# Designing a helical minibinder against a methyltransferase domain

A phenylalanine on one helix of the target offers a ring that both helices of the starting minibinder touch. The target is a methyltransferase domain protein from Congregibacter litoralis, and the binder has 80 residues. All structures and outcomes here are computed predictions, untested by experiment.

Target sequence: MAGSRIGGSFLDVGCNAGFAVAAAHTLGFSATGIDIDAAAIAEAQKNFPDANFECAGVEEFARGETYDFIYCSEVIEHLPSLEGFLTEVRSLMHKDSLLLLTTPDLGHPSLRWPMRRTPIIEWDSIRPPEHLFYFNKQNLKKILNQHGFSRIKCALNTKPTIRALVQL

Starting binder: SQEELDREIDEAWEEPEAAKEVWERVRSRLHRVERRIARGSSEELEEEEEEIEEELRPIIEEQHQKQANHLRLLEEYRRQ

A model of the two together, with the target as the first chain:
């Protein structure tokens, strides 16, 4: 059993043109990128021929392995089924894994100008994975907690983007 | 310190947005030239394609370096 790791393992879900995968590869990670967009994968392979890319969704991607890093940037707001996705992502993590997750922050004060009268604090009572375009930090943390992700740290920033570091 | 690392990570997330906008504009120009070449190649179109690809190369490299810096900080975070 390998007790030492040079760089570890990295998976980018929704890798687009492959920048994060290429960076991980350069740092010595065993890096793989997946995306359902065949044109994006073709561009990634052209830009970074030494890195590994597959045209696949996470639920179709081969399993049985866990990853030290999982990137999921600007993906969850587009999914037809959040619950299935989160189940699959959790299965790709071990106790020391780090999931980096980003999605638009629709509860950000800059998006409420001019003010619609939807109170942001009432979003804590929202439970629907079907509202994929409707994330704020509170409901994202709640959904993640419900799927077994216990440690969620959101970045402090002024932009209307949730940037979360997620661990089991 | 943990607070210093958290701040560095937050700052390292900032850069991709501006670079992404530049990258998308240049990439869009390339795609338009590629479609024109598909309808009838010419030396002038192929030269334009090469010029755009040369413009795109440093933009790709900059994004790659910023992603690597961010990931290096995240590895430090994960190991704590």
């Amino acid at each position: 059993m390998a007790g030492s790791r040079i760089g570890g393992s990295f998976l980018d879900v929704g890798c687009n043109a492959g920048f994060a995968v290429a960076a991980a590869h350069t740092l010595g990670f065993s890096a793989t990128g997946i995306d359902i967009d065949a044109a994006a994968i073709a561009e990634a392979q052209k830009n970074f021929p030494d890195a590994n890319f597959e045209c696949a969704g996470v639920e179709e991607f081969a399993r049985g392995e866990t990853y030290d890093f999982i990137y999921c940037s600007e993906v969850i707001e587009h999914l037809p089924s959040l619950e299935g996705f989160l189940t699959e992502v959790r299965s790709l993590m071990h106790k020391d894994s780090l999931l980096l997750l980003t999605t638009p922050d629709l509860g950000h004060p800059s998006l409420r100008w001019p003010m619609r009268r939807t109170p942001i604090i009432e979003w804590d009572s929202i439970r629907p994975p079907e509202h994929l375009f409707y994330f704020n930090k509170q409901n994202l943390k709640k959904i993640l907690n419900q799927h077994g992700f216990s440690r969620i740290k959101c970045a402090l920033n002024t932009k209307p983007t949730i940037r979360a570091l997620v661990q089991l | 310190s943990q607070e210093e690392l958290d701040r560095e990570i937050d700052e390292a997330w900032e850069e991709p947005e501006a670079a992404k906008e530049v990258w998308e504009r240049v990439r869009s120009r390339l795609h338009r030239v590629e479609r024109r070449i598909a309808r009838g190649s010419s030396e002038e179109l192929e030269e334009e394609e090469e010029e755009i690809e040369e413009e795109l190369r440093p933009i790709i490299e900059e994004q790659h370096q910023k992603q690597a810096n961010h990931l290096r900080l995240l590895e430090e975070y994960r190991r704590q």

That ring is target Phe19. Binder helix 1 also presents acidic side chains to target Lys153, Lys159 and Arg163, while helix 2 follows a largely nonpolar surface that includes target Ala23, Phe69 and Leu98. Each trial mutates the parent sequence, meaning the best binder so far, and is judged against it.

## Trial 1: E53P/H64Q

E53P/H64Q is predicted to impair binding severely. In the parent sequence, His64 lies against target Ala22, Ala23 and Thr26 and hydrogen-bonds to the threonine, while Glu53 has no steady partner. The variant cannot be placed reliably. Proline may disrupt helix 2, and glutamine may fit less well than the histidine ring, but the two effects cannot be separated.

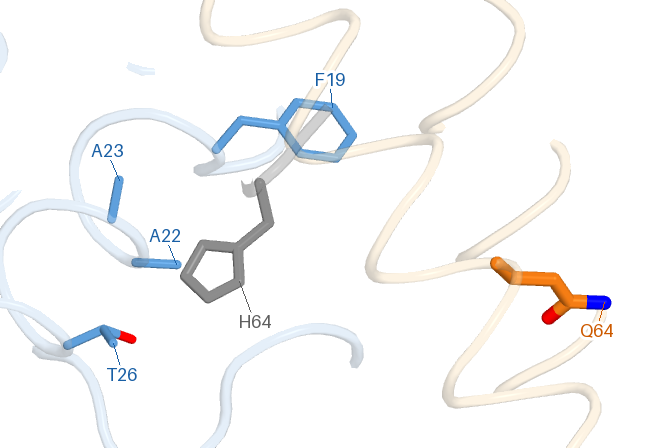
H64Q overlaid on the parent pose near target Phe19, Ala22, Ala23 and Thr26, with the old side chain gray, the new one orange and target residues blue. Dashes in these pictures mark polar contacts in a single prediction; the text goes by what most predictions agree on, which may be fewer bonds.

## Trial 2: I9L/E21R

I9L/E21R outperforms the parent sequence in silico and replaces it. Ile9 has no stable contact, whereas Leu9 hydrogen-bonds through its backbone to target Arg163. Position 21 makes no steady contact either way, and binder Asp10 and Trp13 lose target Leu156 and Leu100, respectively. Helix 1 may be settling differently, but the contacts do not clearly explain the gain.

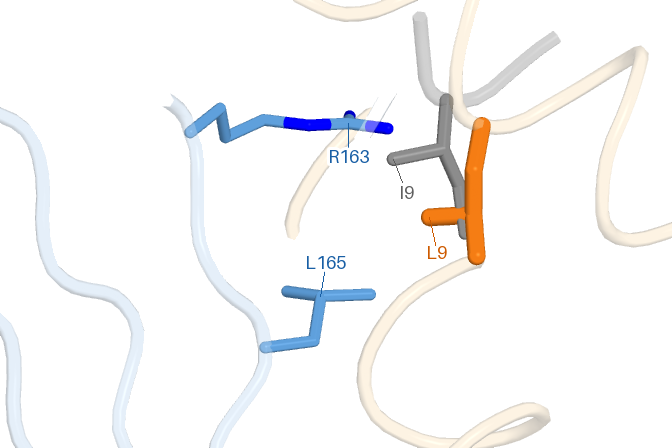
I9L beside target Arg163 and Leu165.

## Trial 3: D10Q/L74Y

D10Q/L74Y underperforms badly in silico, yielding no dependable pose. Glutamine removes the charge that pairs binder Asp10 with target Arg163. Tyrosine may be too large where binder Leu74 nestles among target Phe69, Tyr71 and Leu98.

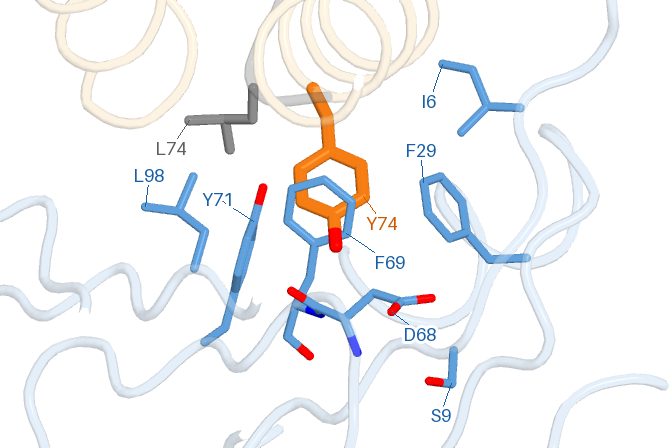
L74Y overlaid on the parent pose near target Phe69, Tyr71 and Leu98.

## Trial 4: D6H/E15M

With D6H/E15M, predicted binding is greatly impaired. Binder Asp6 forms a salt bridge with target Lys153, and Glu15 touches target Lys159 and hydrogen-bonds to Thr161. The variant's placement is uncertain, plausibly because removing both acids weakens the match to this basic patch.

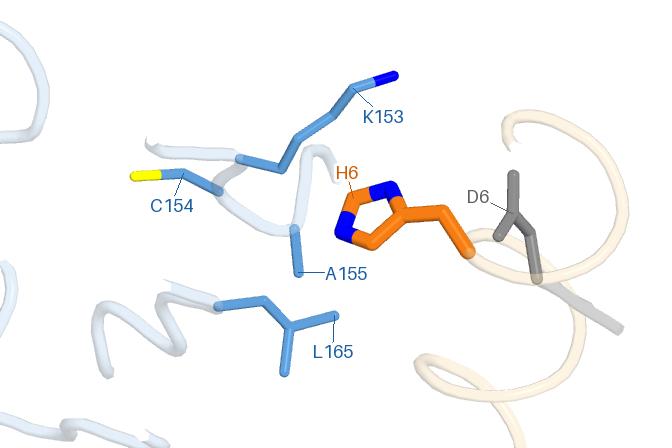
D6H beside target Lys153, Cys154, Ala155 and Leu165.

## Trial 5: Q67W/R78Y

Q67W/R78Y underperforms by a wide margin in silico. Binder position 67 trades target Ala23 for Phe19, Ala20 and Tyr71. Binder Arg78 rests against target Asp68, Phe69, Asp96 and Leu98 and hydrogen-bonds to the Asp96 backbone, whereas Tyr78 meets target Lys153 and Leu165. Binder Asp6 also loses its salt bridge. The new aromatic contacts apparently fail to make up for those displaced.

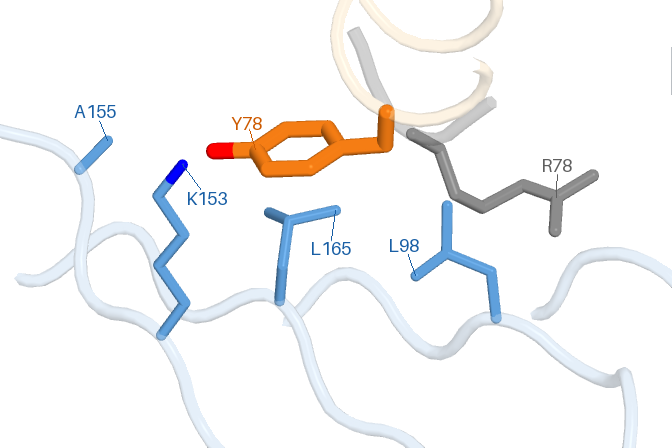
R78Y near target Leu98, Lys153 and Leu165, with the old binder overlaid on the new pose.

## Trial 6: D6Q/D10Y

D6Q/D10Y is predicted to impair binding. The binder aspartates' salt bridges to target Lys153 and Arg163 disappear. Gln6 only grazes the target, while Tyr10 hydrogen-bonds to the backbone of target Lys153 and covers Cys154, Ala155, Arg163 and Leu165. Extra packing seems a poor exchange for charge pairing here.

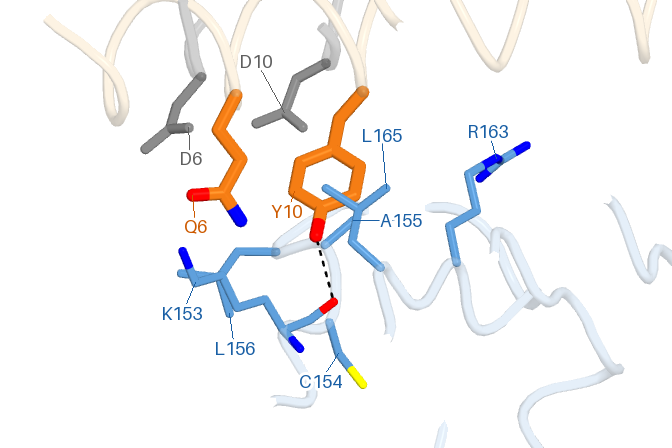
D6Q/D10Y near target Lys153, Ala155, Arg163 and Leu165.

## Trial 7: W13F/L74R

For W13F/L74R, the prediction is sharply impaired binding, and no convincing pose emerges. Phenylalanine shrinks the ring that binder Trp13 lays against target Thr161 and Arg163. Arginine brings a charge to where binder Leu74 meets target Phe69, Tyr71 and Leu98. Either mutation could be responsible.

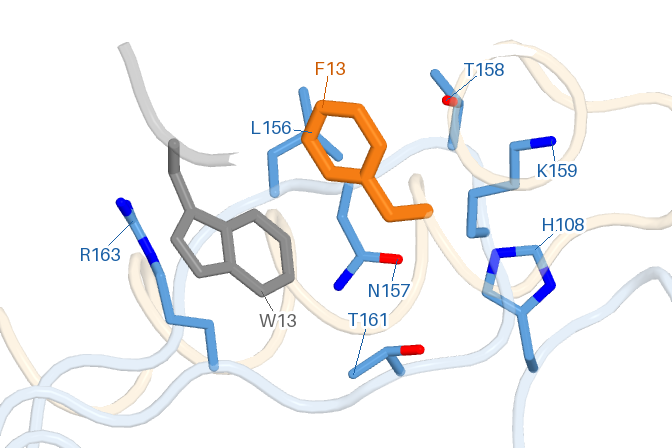
W13F overlaid on the parent pose near target Lys159, Thr161 and Arg163.

## Trial 8: W13Y/Q67M

In silico, W13Y/Q67M underperforms the parent sequence. Binder Tyr13 keeps target Arg163 but exchanges Thr161 for Thr102. Met67 retains the glutamine's contact with target Ala23 and adds Ala20 and Tyr71. Losing the broad tryptophan ring may outweigh that addition, though neither mutation is tested alone.

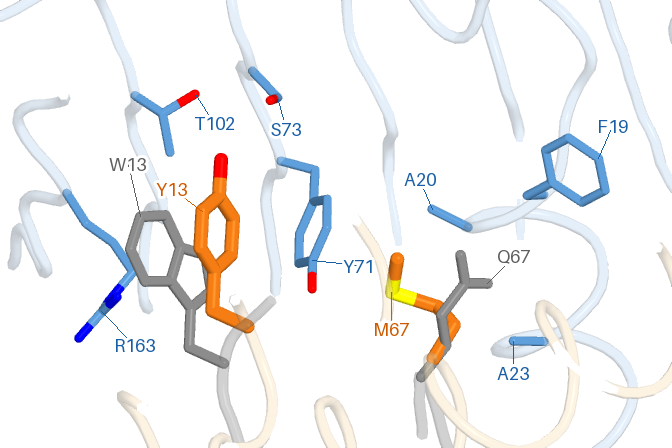
W13Y/Q67M with target Ala20, Ala23, Tyr71, Thr102 and Arg163.

## Trial 9: D10R/R78I

D10R/R78I is predicted to impair binding heavily, and the variant has no trustworthy placement. Arginine replaces the acid paired with target Arg163, inviting repulsion. Isoleucine's short, nonpolar side chain cannot reproduce binder Arg78's hydrogen bond to the backbone of target Asp96.

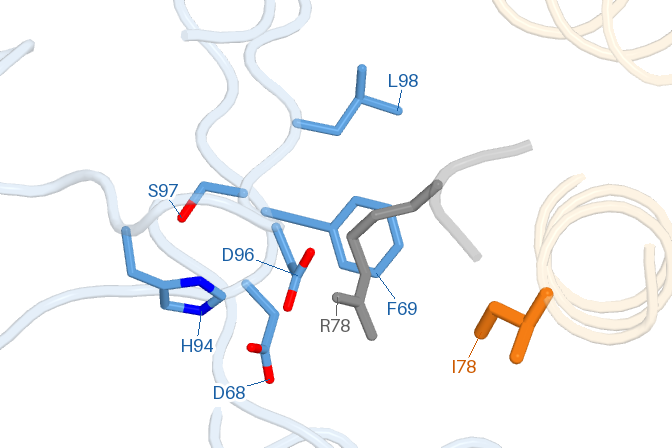
R78I overlaid on the parent pose near target Asp68, Phe69, Asp96 and Leu98.

## Trial 10: Q63Y/E75M

Q63Y/E75M is predicted to improve binding, and both mutations are carried forward. Tyr63 reaches target Phe19, where the parent's glutamine makes no lasting contact. Binder position 75 shifts from target Ile6 and Phe69 to Phe29 and Phe69, rings that probably suit flexible, nonpolar methionine better than a carboxylate. Elsewhere, binder Glu53 gains a salt bridge to target Lys46 and Trp13 regains target Leu100, while Asp6 loses its bridge to target Lys153.

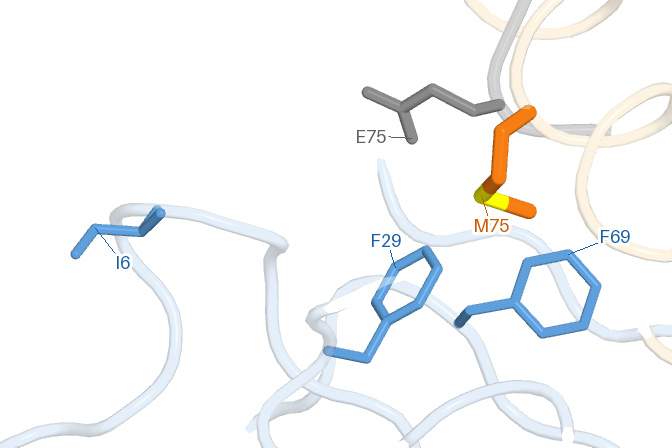
E75M beside target Ile6, Phe29 and Phe69.

## Trial 11: Y63R/A68V

Y63R/A68V leaves predicted binding about the same, so the parent sequence stays. Arg63 still rests on target Phe19, suggesting that a long side chain can stand in for a ring. Val68 adds target Thr26 to the alanine's Ala23 and Leu27 contacts, but neighboring binder His64 loses its hold on target Ala22, Ala23 and Phe48.

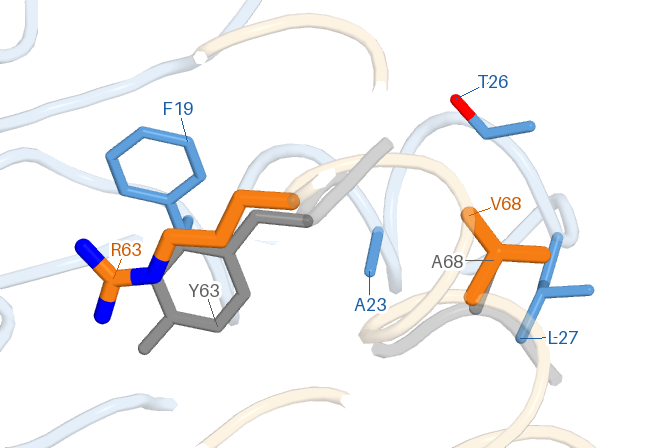
Y63R/A68V with target Phe19, Ala23, Thr26 and Leu27.

## Trial 12: E14D/R21Q

E14D/R21Q roughly matches the parent sequence in silico and is not kept. The shorter Asp14 gives up the salt bridge to target Arg163 and only brushes Lys159. Gln21 removes a positive charge near that same target lysine. These effects may cancel, or both may be small.

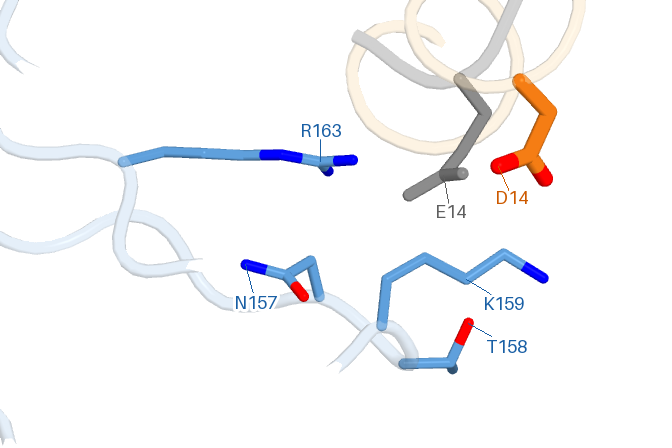
E14D near target Asn157, Thr158, Lys159 and Arg163.

## Trial 13: E14A/E17R

Predicted binding hardly changes with E14A/E17R, and the parent sequence stands. Both binder glutamates lose their salt bridges to target Arg163. Ala14 skims target Lys159, and Arg17 hydrogen-bonds to target Thr161. These acids appear dispensable, perhaps because binder Asp10 remains.

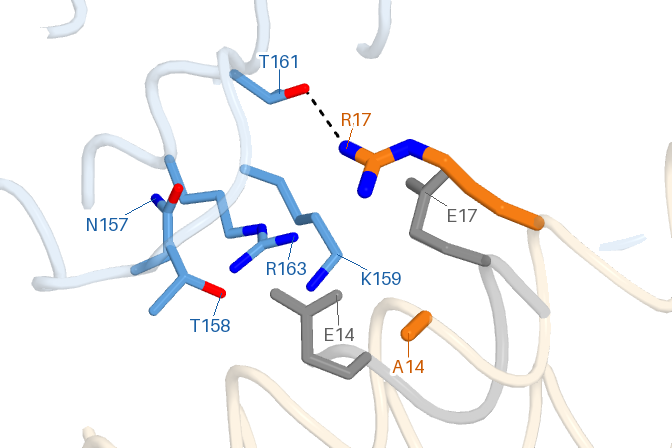
E14A/E17R near target Lys159, Thr161 and Arg163.

## Trial 14: Q67R/R78W

Q67R/R78W outperforms in silico and becomes the parent sequence. Binder position 67 moves from target Phe19 to Ala20 and Ala23 and gains a hydrogen bond to Tyr71, a setting that plausibly suits arginine's nonpolar stem and polar tip. Trp78 gives up hydrogen bonds to the backbone of target Asp68 and Asp96, but keeps Leu98 and adds Arg5. Given trial 5, aromatic bulk alone seems insufficient at these positions.

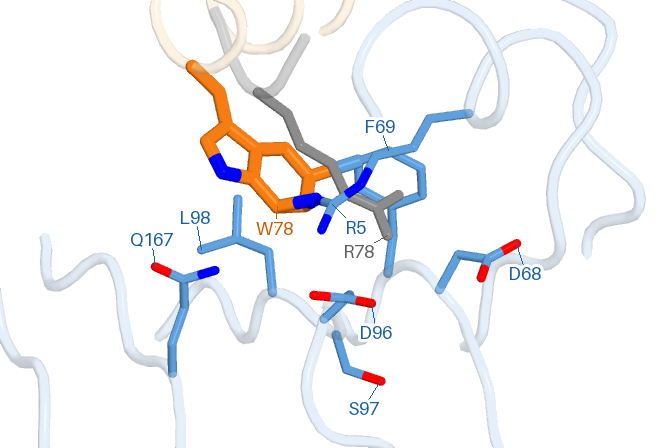
R78W among target Arg5, Asp68, Asp96 and Leu98.

## Trial 15: R27N/M75D

R27N/M75D is predicted to impair binding drastically. Asn27 keeps only a hydrogen bond to target Glu43, where arginine forms a salt bridge. Asp75 leaves target Phe29 and Phe69 for polar bonds with Ser4 and Arg5. Binder Trp23 and Ile60 also lose target Ala17 and Phe48, respectively. The new bonds apparently cannot offset these losses.

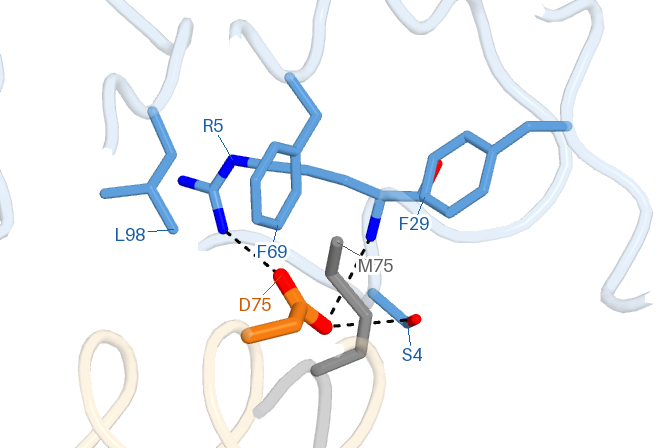
M75D near target Ser4, Arg5, Phe29 and Phe69.

## Trial 16: L56Q/A68V

L56Q/A68V is essentially neutral in silico and is not adopted. Binder position 56 has no steady contact before or after. Val68 extends from target Ala23 to Thr26 and Leu27, while binder His64 again loses contacts with target Ala22 and Ala23. As in trial 11, valine seems to gain at its neighbor's expense.

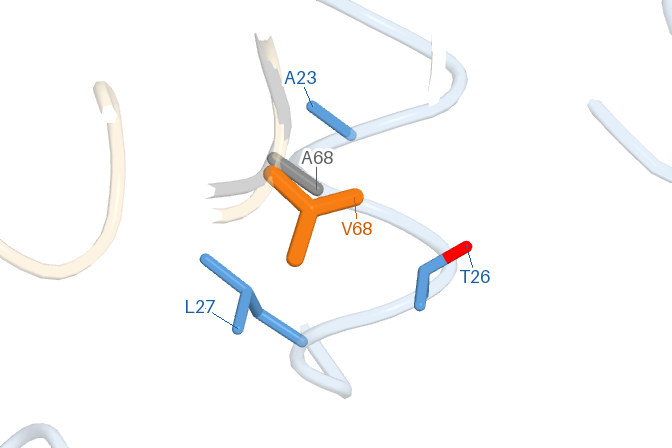
A68V beside target Ala23, Thr26 and Leu27.

## What this target wants from a binder

The best design comes from trial 14. It carries I9L/E21R/Q63Y/Q67R/E75M/R78W, far outperforms the start in silico, and has a confidently predicted interface.

Final binder: SQEELDRELDEAWEEPEAAKRVWERVRSRLHRVERRIARGSSEELEEEEEEIEEELRPIIEEYHQKRANHLRLLMEYWRQ

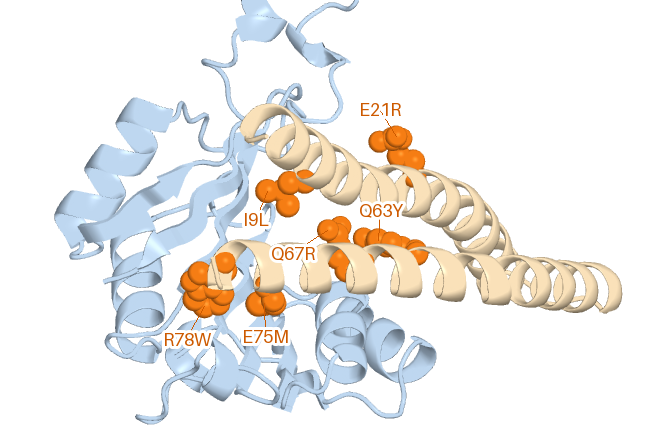
The final complex, with the target pale blue, the binder pale orange and side chains that differ from the start as orange spheres.

Because the mutations come in pairs, preferences at single positions are inferences. On binder helix 1, the predictions favor an acid at position 10 for target Arg163, tryptophan at 13 against target Leu100 and Arg163, and arginine at 27 for target Glu43. Binder Trp23, Ile60 and a ring or long side chain at 63 surround target Phe19.

On helix 2, they favor histidine at 64 beside target Thr26, arginine at 67 reaching target Tyr71, methionine at 75 against target Phe29 and Phe69, and tryptophan at 78 against target Arg5 and Leu98. Binder Leu71 and Tyr77 supply further packing but are never varied.

Binder positions 14, 17, 21, 56 and 68 appear to tolerate the substitutions tried. The predictions argue against proline within helix 2, removing the acid at 10, replacing Leu74 with a bulkier or charged residue, and placing an acid at 75.